Target, a bacterial cupin domain-containing protein: MIHFFKEALEKLDGDRIYRLTAELKERIGMREQNDLLEIMEYTKEGYSPVIDFGTWRVAILNYCEELEPRNIHKFQKHEETDEIFVLLKGECILYVAEGTDTVGTIYSQSMEKNKLYNVKKSTWHSHTLSRDTMVLIVENRDTDLSNSPEIELTEEQRRFLAAAVVQRTKNDY

Starting design, a 76-residue minibinder: SDEDDDARDIAILRALAARALALLEALENGDDDGDEEERRRNKRELIRLLDRIQRILRRMRRRRRRRQRRRRRRGR

The starting binder laid two helices against a helical face of the target. From the first, A17, L21 and L24 covered a hydrophobic patch formed by target I2, F5, L9 and L24. From the second, L46, I47, L50 and L57 rested on target I17, Y18, T21, L24, K25 and I28, while Q54 and D51 made polar contacts with target T21 and K25.

All structures and binding outcomes were computed, and none was checked by experiment. Each round mutated the incumbent, the best binder so far, and was compared with it.

Round 1 combined D51N and R66Q, and predicted binding was improved. Binder D51 had formed a salt bridge with target K25, whereas the neutral amide of N51 hydrogen-bonded to both K25 and the acidic E32. Binder R66 had lacked a stable partner, but Q66 lay against target Y47 and S48 and hydrogen-bonded to Y42 and the Y47 backbone. The pose shifted, and binder R58 gained a salt bridge with target E38. Either mutation could have been responsible, and both were carried forward.

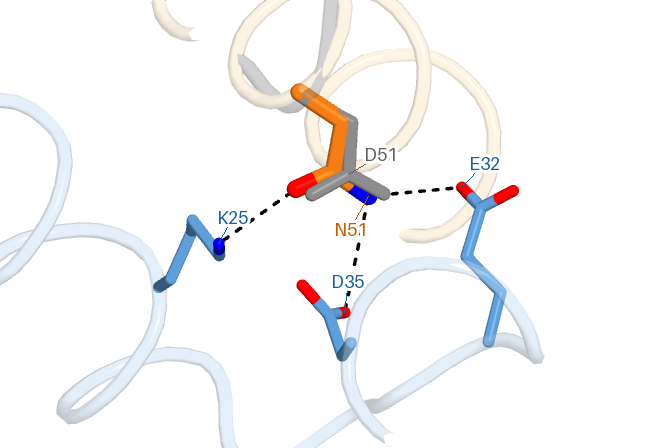
D51N near target K25, E32 and D35, with the old binder overlaid on the new pose, the old side chain in gray, the new in orange and target residues in blue. These views use one predicted model apiece and draw its polar contacts as dashes; the text goes by what most predictions agree on, which may be fewer bonds.

In round 2, A17V with I47L left predicted binding unchanged. Binder V17 touched target L9, as alanine had. Binder L47 kept target K25 and M30 but lost I28 and E32. As the pose moved, the first helix gained contacts with target L9 and lost one with K6, so gains and losses may have cancelled. Neither mutation was kept.

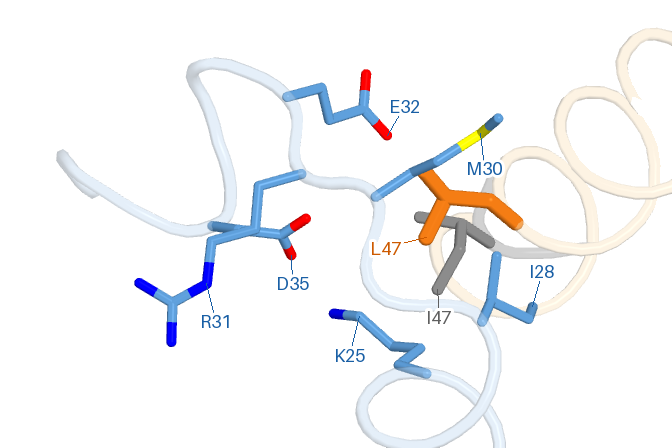
I47L beside target K25, I28, M30 and E32.

Round 3 paired N51L with R73L and scored far below the incumbent. No reliable pose was obtained, so the new contacts could not be read. Leucine cannot make the hydrogen bonds that binder N51 had made with target K25 and E32, a plausible cost. However, binder R73, which had lain against target E66 and K74, was replaced too, and the two effects could not be separated.

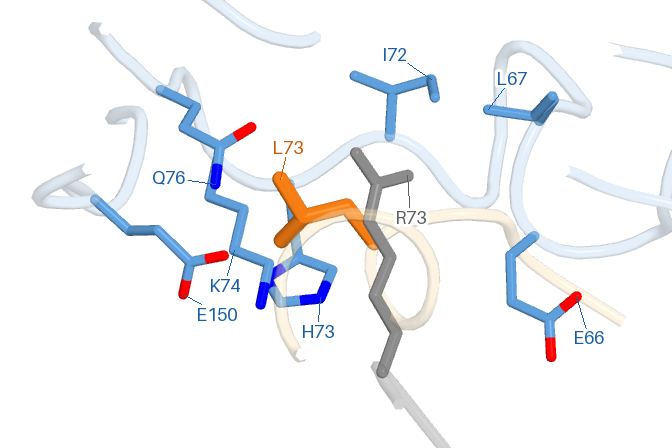
R73L overlaid on the earlier design's pose, near target E66, L67 and K74.

With R69G in round 4, predicted binding was unchanged. Binder R69 had formed salt bridges with target E83 and E139, hydrogen-bonded to H78 and leaned on Y47, while glycine only grazed Y47. In the shifted pose, binder R72 took over the contacts with target Y47 and E139, which may have masked the loss. The incumbent retained R69.

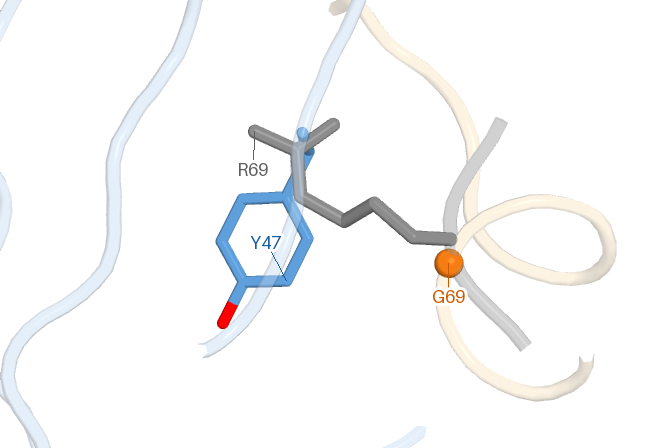
R69G beside target Y47, with the old binder overlaid on the new pose.

Round 5 introduced R62M and R72G, which together were predicted to improve binding. Binder M62 covered target P49 and V50 as arginine had, offering this nonpolar strand surface an uncharged side chain. Binder R72 had held no lasting contact, and G72 merely brushed target G46, C64 and E66. Shedding charges that had no partner may have helped, although neither mutation was tested alone. Both entered the incumbent.

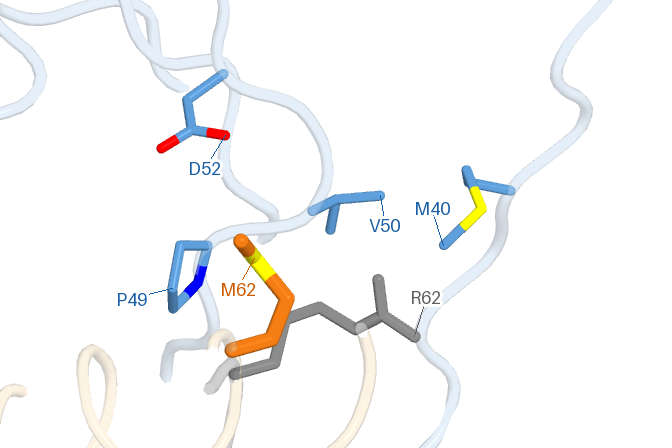
R62M beside target M40, P49, V50 and D52.

In round 6, R48Q plus G72T sharply reduced predicted binding. Binder R48 had only skimmed target E32, and Q48 found no partner; T72 lightly touched target Y47. These small local differences did not explain so large a drop. Elsewhere, binder I47 and N51 lost target E32 and binder K43 lost target M30, suggesting that the helix had loosened from that loop. The pair was discarded.

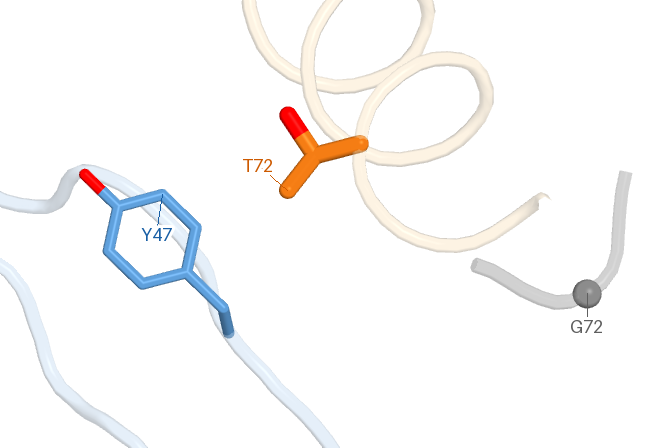
G72T near target Y47, with the old binder overlaid on the new pose.

Round 7, R48K with R55P, also scored below the incumbent. Binder R48 and R55 had made marginal contact with target E32 and N34, respectively, and neither replacement engaged the target. The contacts with target M30 and E32 lost in round 6 disappeared again. Replacing R48 was common to both rounds, but proline tends to disrupt a helix, so the cause remained uncertain.

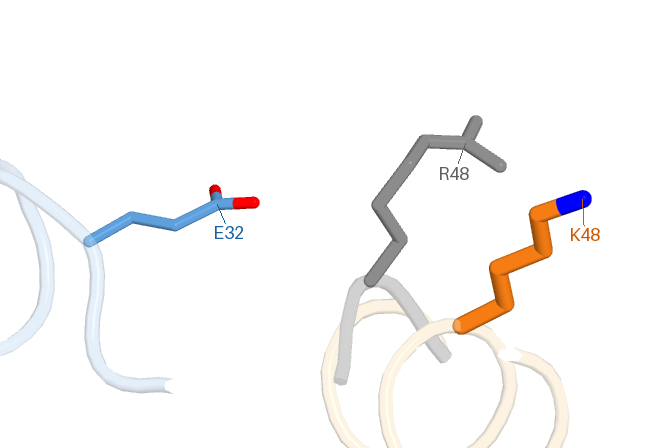
R48K near target E32.

Q54V, in round 8, made no difference to predicted binding. Binder Q54 had hydrogen-bonded to target T21 and K25 and rested on Y18. Valine gave up those bonds and sat against target I17 and Y18, apparently an even exchange of polar for hydrophobic contact. Q54 stayed.

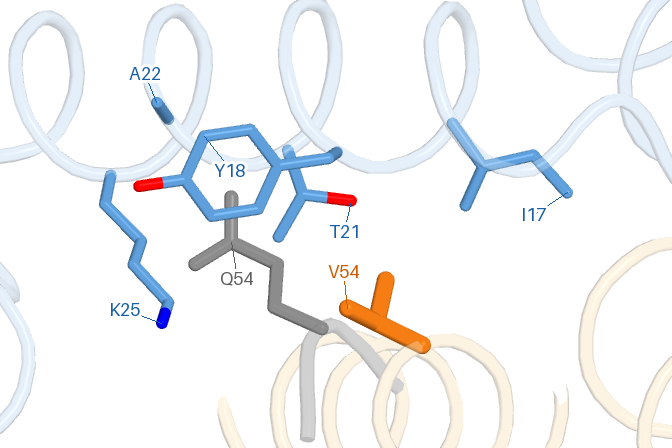
Q54V among target I17, Y18, T21 and K25.

Round 9 tested R71Q, which scored level with the incumbent and was not adopted. Binder R71 had no persistent partner, and glutamine only grazed target Y47, L67 and H127, consistent with a position at the edge of the interface.

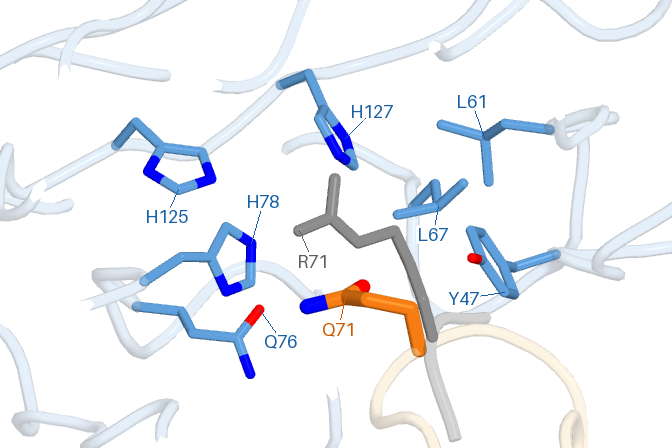
R71Q near target Y47, L67 and H127.

In round 10, R65Q improved predicted binding. Binder R65 had formed a salt bridge with target D52, but at the price of lying near the positively charged target R57 and R141. Glutamine hydrogen-bonded to both D52 and R57 and settled against P49. Because an amide can donate and accept hydrogen bonds, it probably suited this mixed-charge patch, keeping the acidic partner while relieving repulsion. The mutation was carried forward.

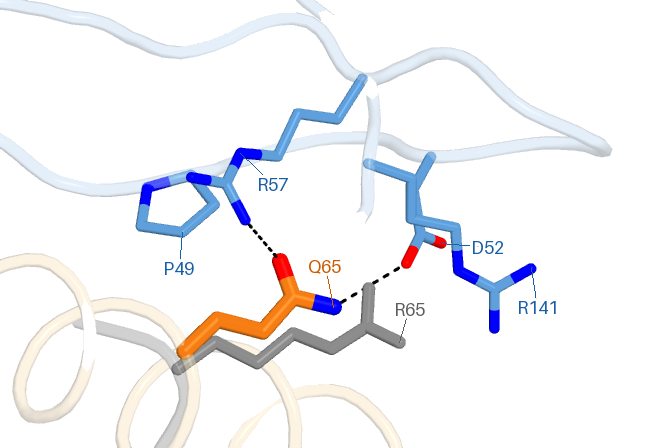
R65Q among target P49, D52, R57 and R141.

Predicted binding was unchanged by Q68E in round 11. Binder residue 68 hydrogen-bonded to target L145 backbone to backbone, an interaction that survived the side-chain swap. The new negative charge lay near target D144 without evident penalty, and Q68 was retained.

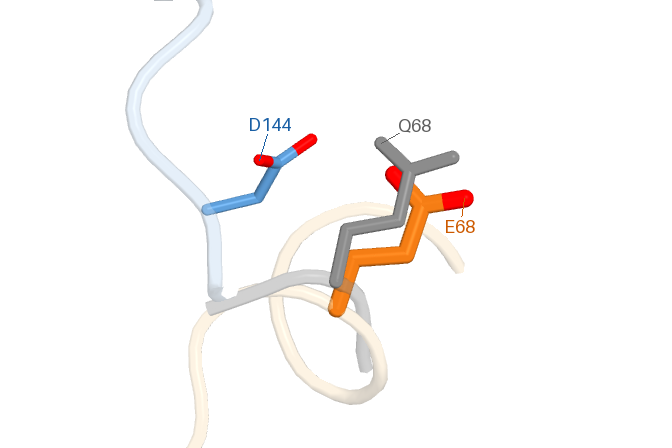
Q68E near target D144.

Round 12 combined Q54E and R71A and was predicted to impair binding severely. Binder E54 kept the hydrogen bond to target T21 and formed a salt bridge with K25, but both it and binder L57 lost contact with target Y18. At binder position 71, a faint contact with target Q76 gave way to faint ones with Y47 and L61. The earlier tolerance at 71 pointed to the glutamate, perhaps poorly suited to a partly hydrophobic site, though this was not isolated.

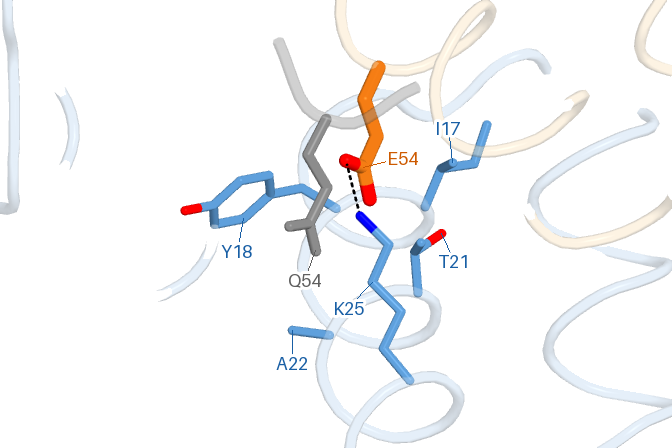
Q54E among target I17, Y18, T21 and K25.

R71M, in round 13, scored about the same as the incumbent. Where binder R71 had just reached target Q76, methionine lay against target L145. This hydrophobic contact brought no predicted benefit and was not kept.

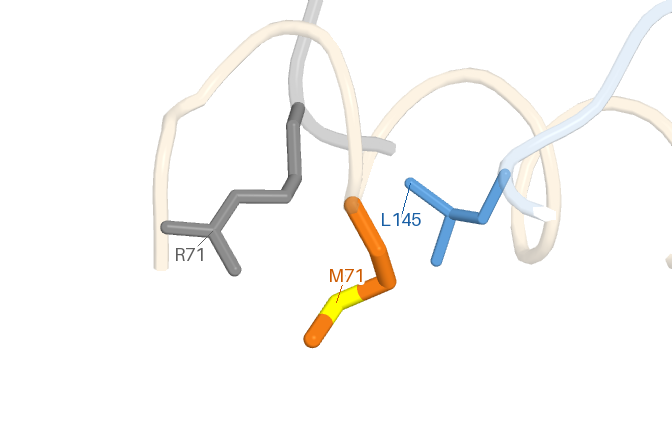
R71M beside target L145, with the old binder overlaid on the new pose.

In round 14, N51H reduced predicted binding. Histidine still hydrogen-bonded to target K25 and leaned on it, but lost asparagine's bond to target E32. The pose shifted and the first helix rearranged its contacts. The larger ring seemed unable to bridge the two opposite charges as the small amide had.

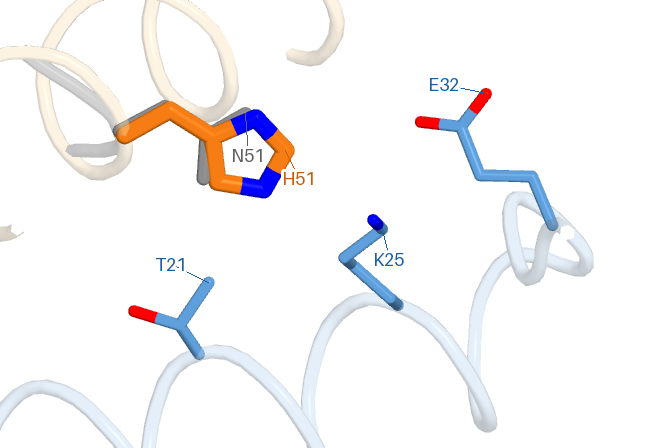
N51H near target T21, K25 and E32, with the old binder overlaid on the new pose.

Round 15 joined Q54Y to R69N, and the variant scored below the incumbent. Binder Y54 lay on target G14 and Y18 without the hydrogen bonds to T21 and K25. Binder N69 kept target Y47 but lost H78, E83, E139 and T143, and the pose moved. Unlike in round 4, no arginine remained at binder position 72 to compensate. That may have mattered, but so may the bulk of the tyrosine.

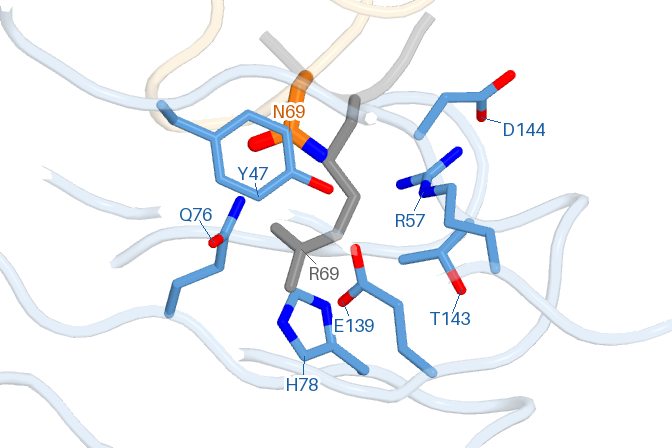
R69N near target Y47, R57, H78 and E139.

L50I, in round 16, was predicted to impair binding. Both side chains contacted target T21, L24 and K25, yet binder I47 and N51 lost target E32, and binder E25 lost its salt bridge with target K6. Branching closer to the backbone may have altered how the helices sat on the target.

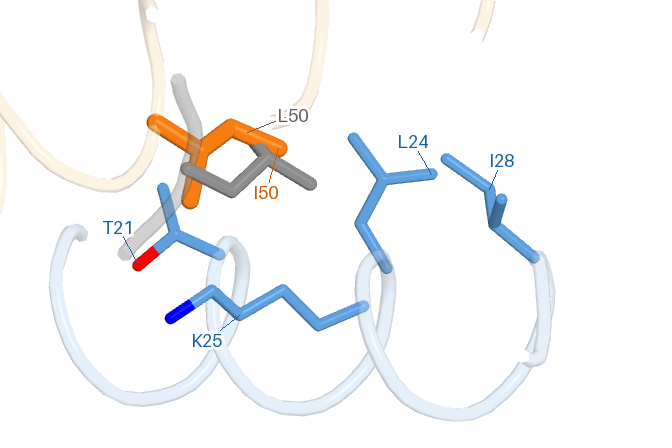
L50I among target T21, L24, K25 and I28.

With Q65Y in round 17, predicted binding was reduced. Tyrosine lay against target Y47, P49 and R57 and kept the hydrogen bond to R57, but not the one to D52. Binder M62 and Q66 both lost target P49, suggesting that the ring crowded its neighbours.

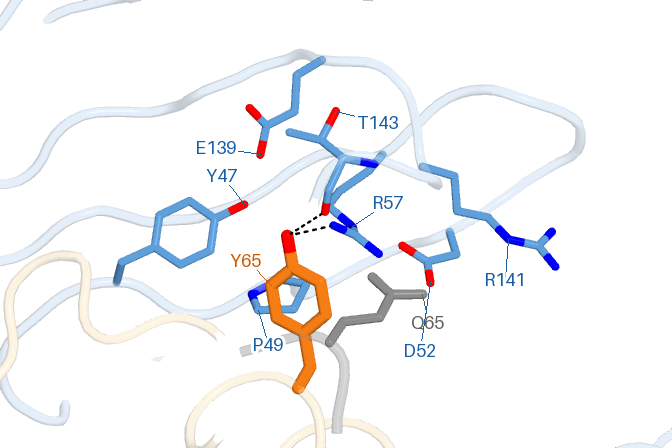
Q65Y among target Y47, P49, D52 and R57.

The best design was the round 10 incumbent, carrying D51N, R62M, R65Q, R66Q and R72G. It had a confidently modelled interface and scored far above the start.

Final design: SDEDDDARDIAILRALAARALALLEALENGDDDGDEEERRRNKRELIRLLNRIQRILRRMRMRRQQRQRRRGRRGR

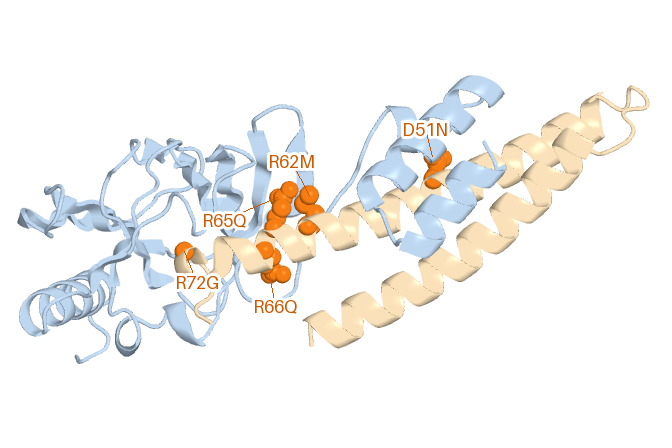
The final complex, with the target in pale blue, the binder in pale orange and side chains that differ from the start as orange spheres.

Overall, the predictions favored a hydrophobic core flanked by neutral amides. Binder A17, L21, L24, L46, I47, L50 and L57 covered the target's helical face, although most were never varied, and position 50 preferred leucine to isoleucine. Where the target presented opposite charges together, amides fared best: binder N51 between target K25 and E32, and binder Q65 between target D52 and R57. Binder M62 and Q66 extended the interface over target Y47 to V50, though each arrived with another mutation. Binder position 54 accepted glutamine or valine, both touching target Y18. Binder R69 paired with target E83 and E139, and was dispensable in a design where another arginine stood in. Positions 68 and 71 showed little preference.

The predictions argued against rings at binder positions 51 and 65 and against arginine at 65, next to the target's own arginines. Paired mutations gave less certain warnings against leucine at 51, glutamate or tyrosine at 54, proline at 55 and replacement of R48. Lower-scoring variants repeatedly lost target E32, making that contact one to preserve.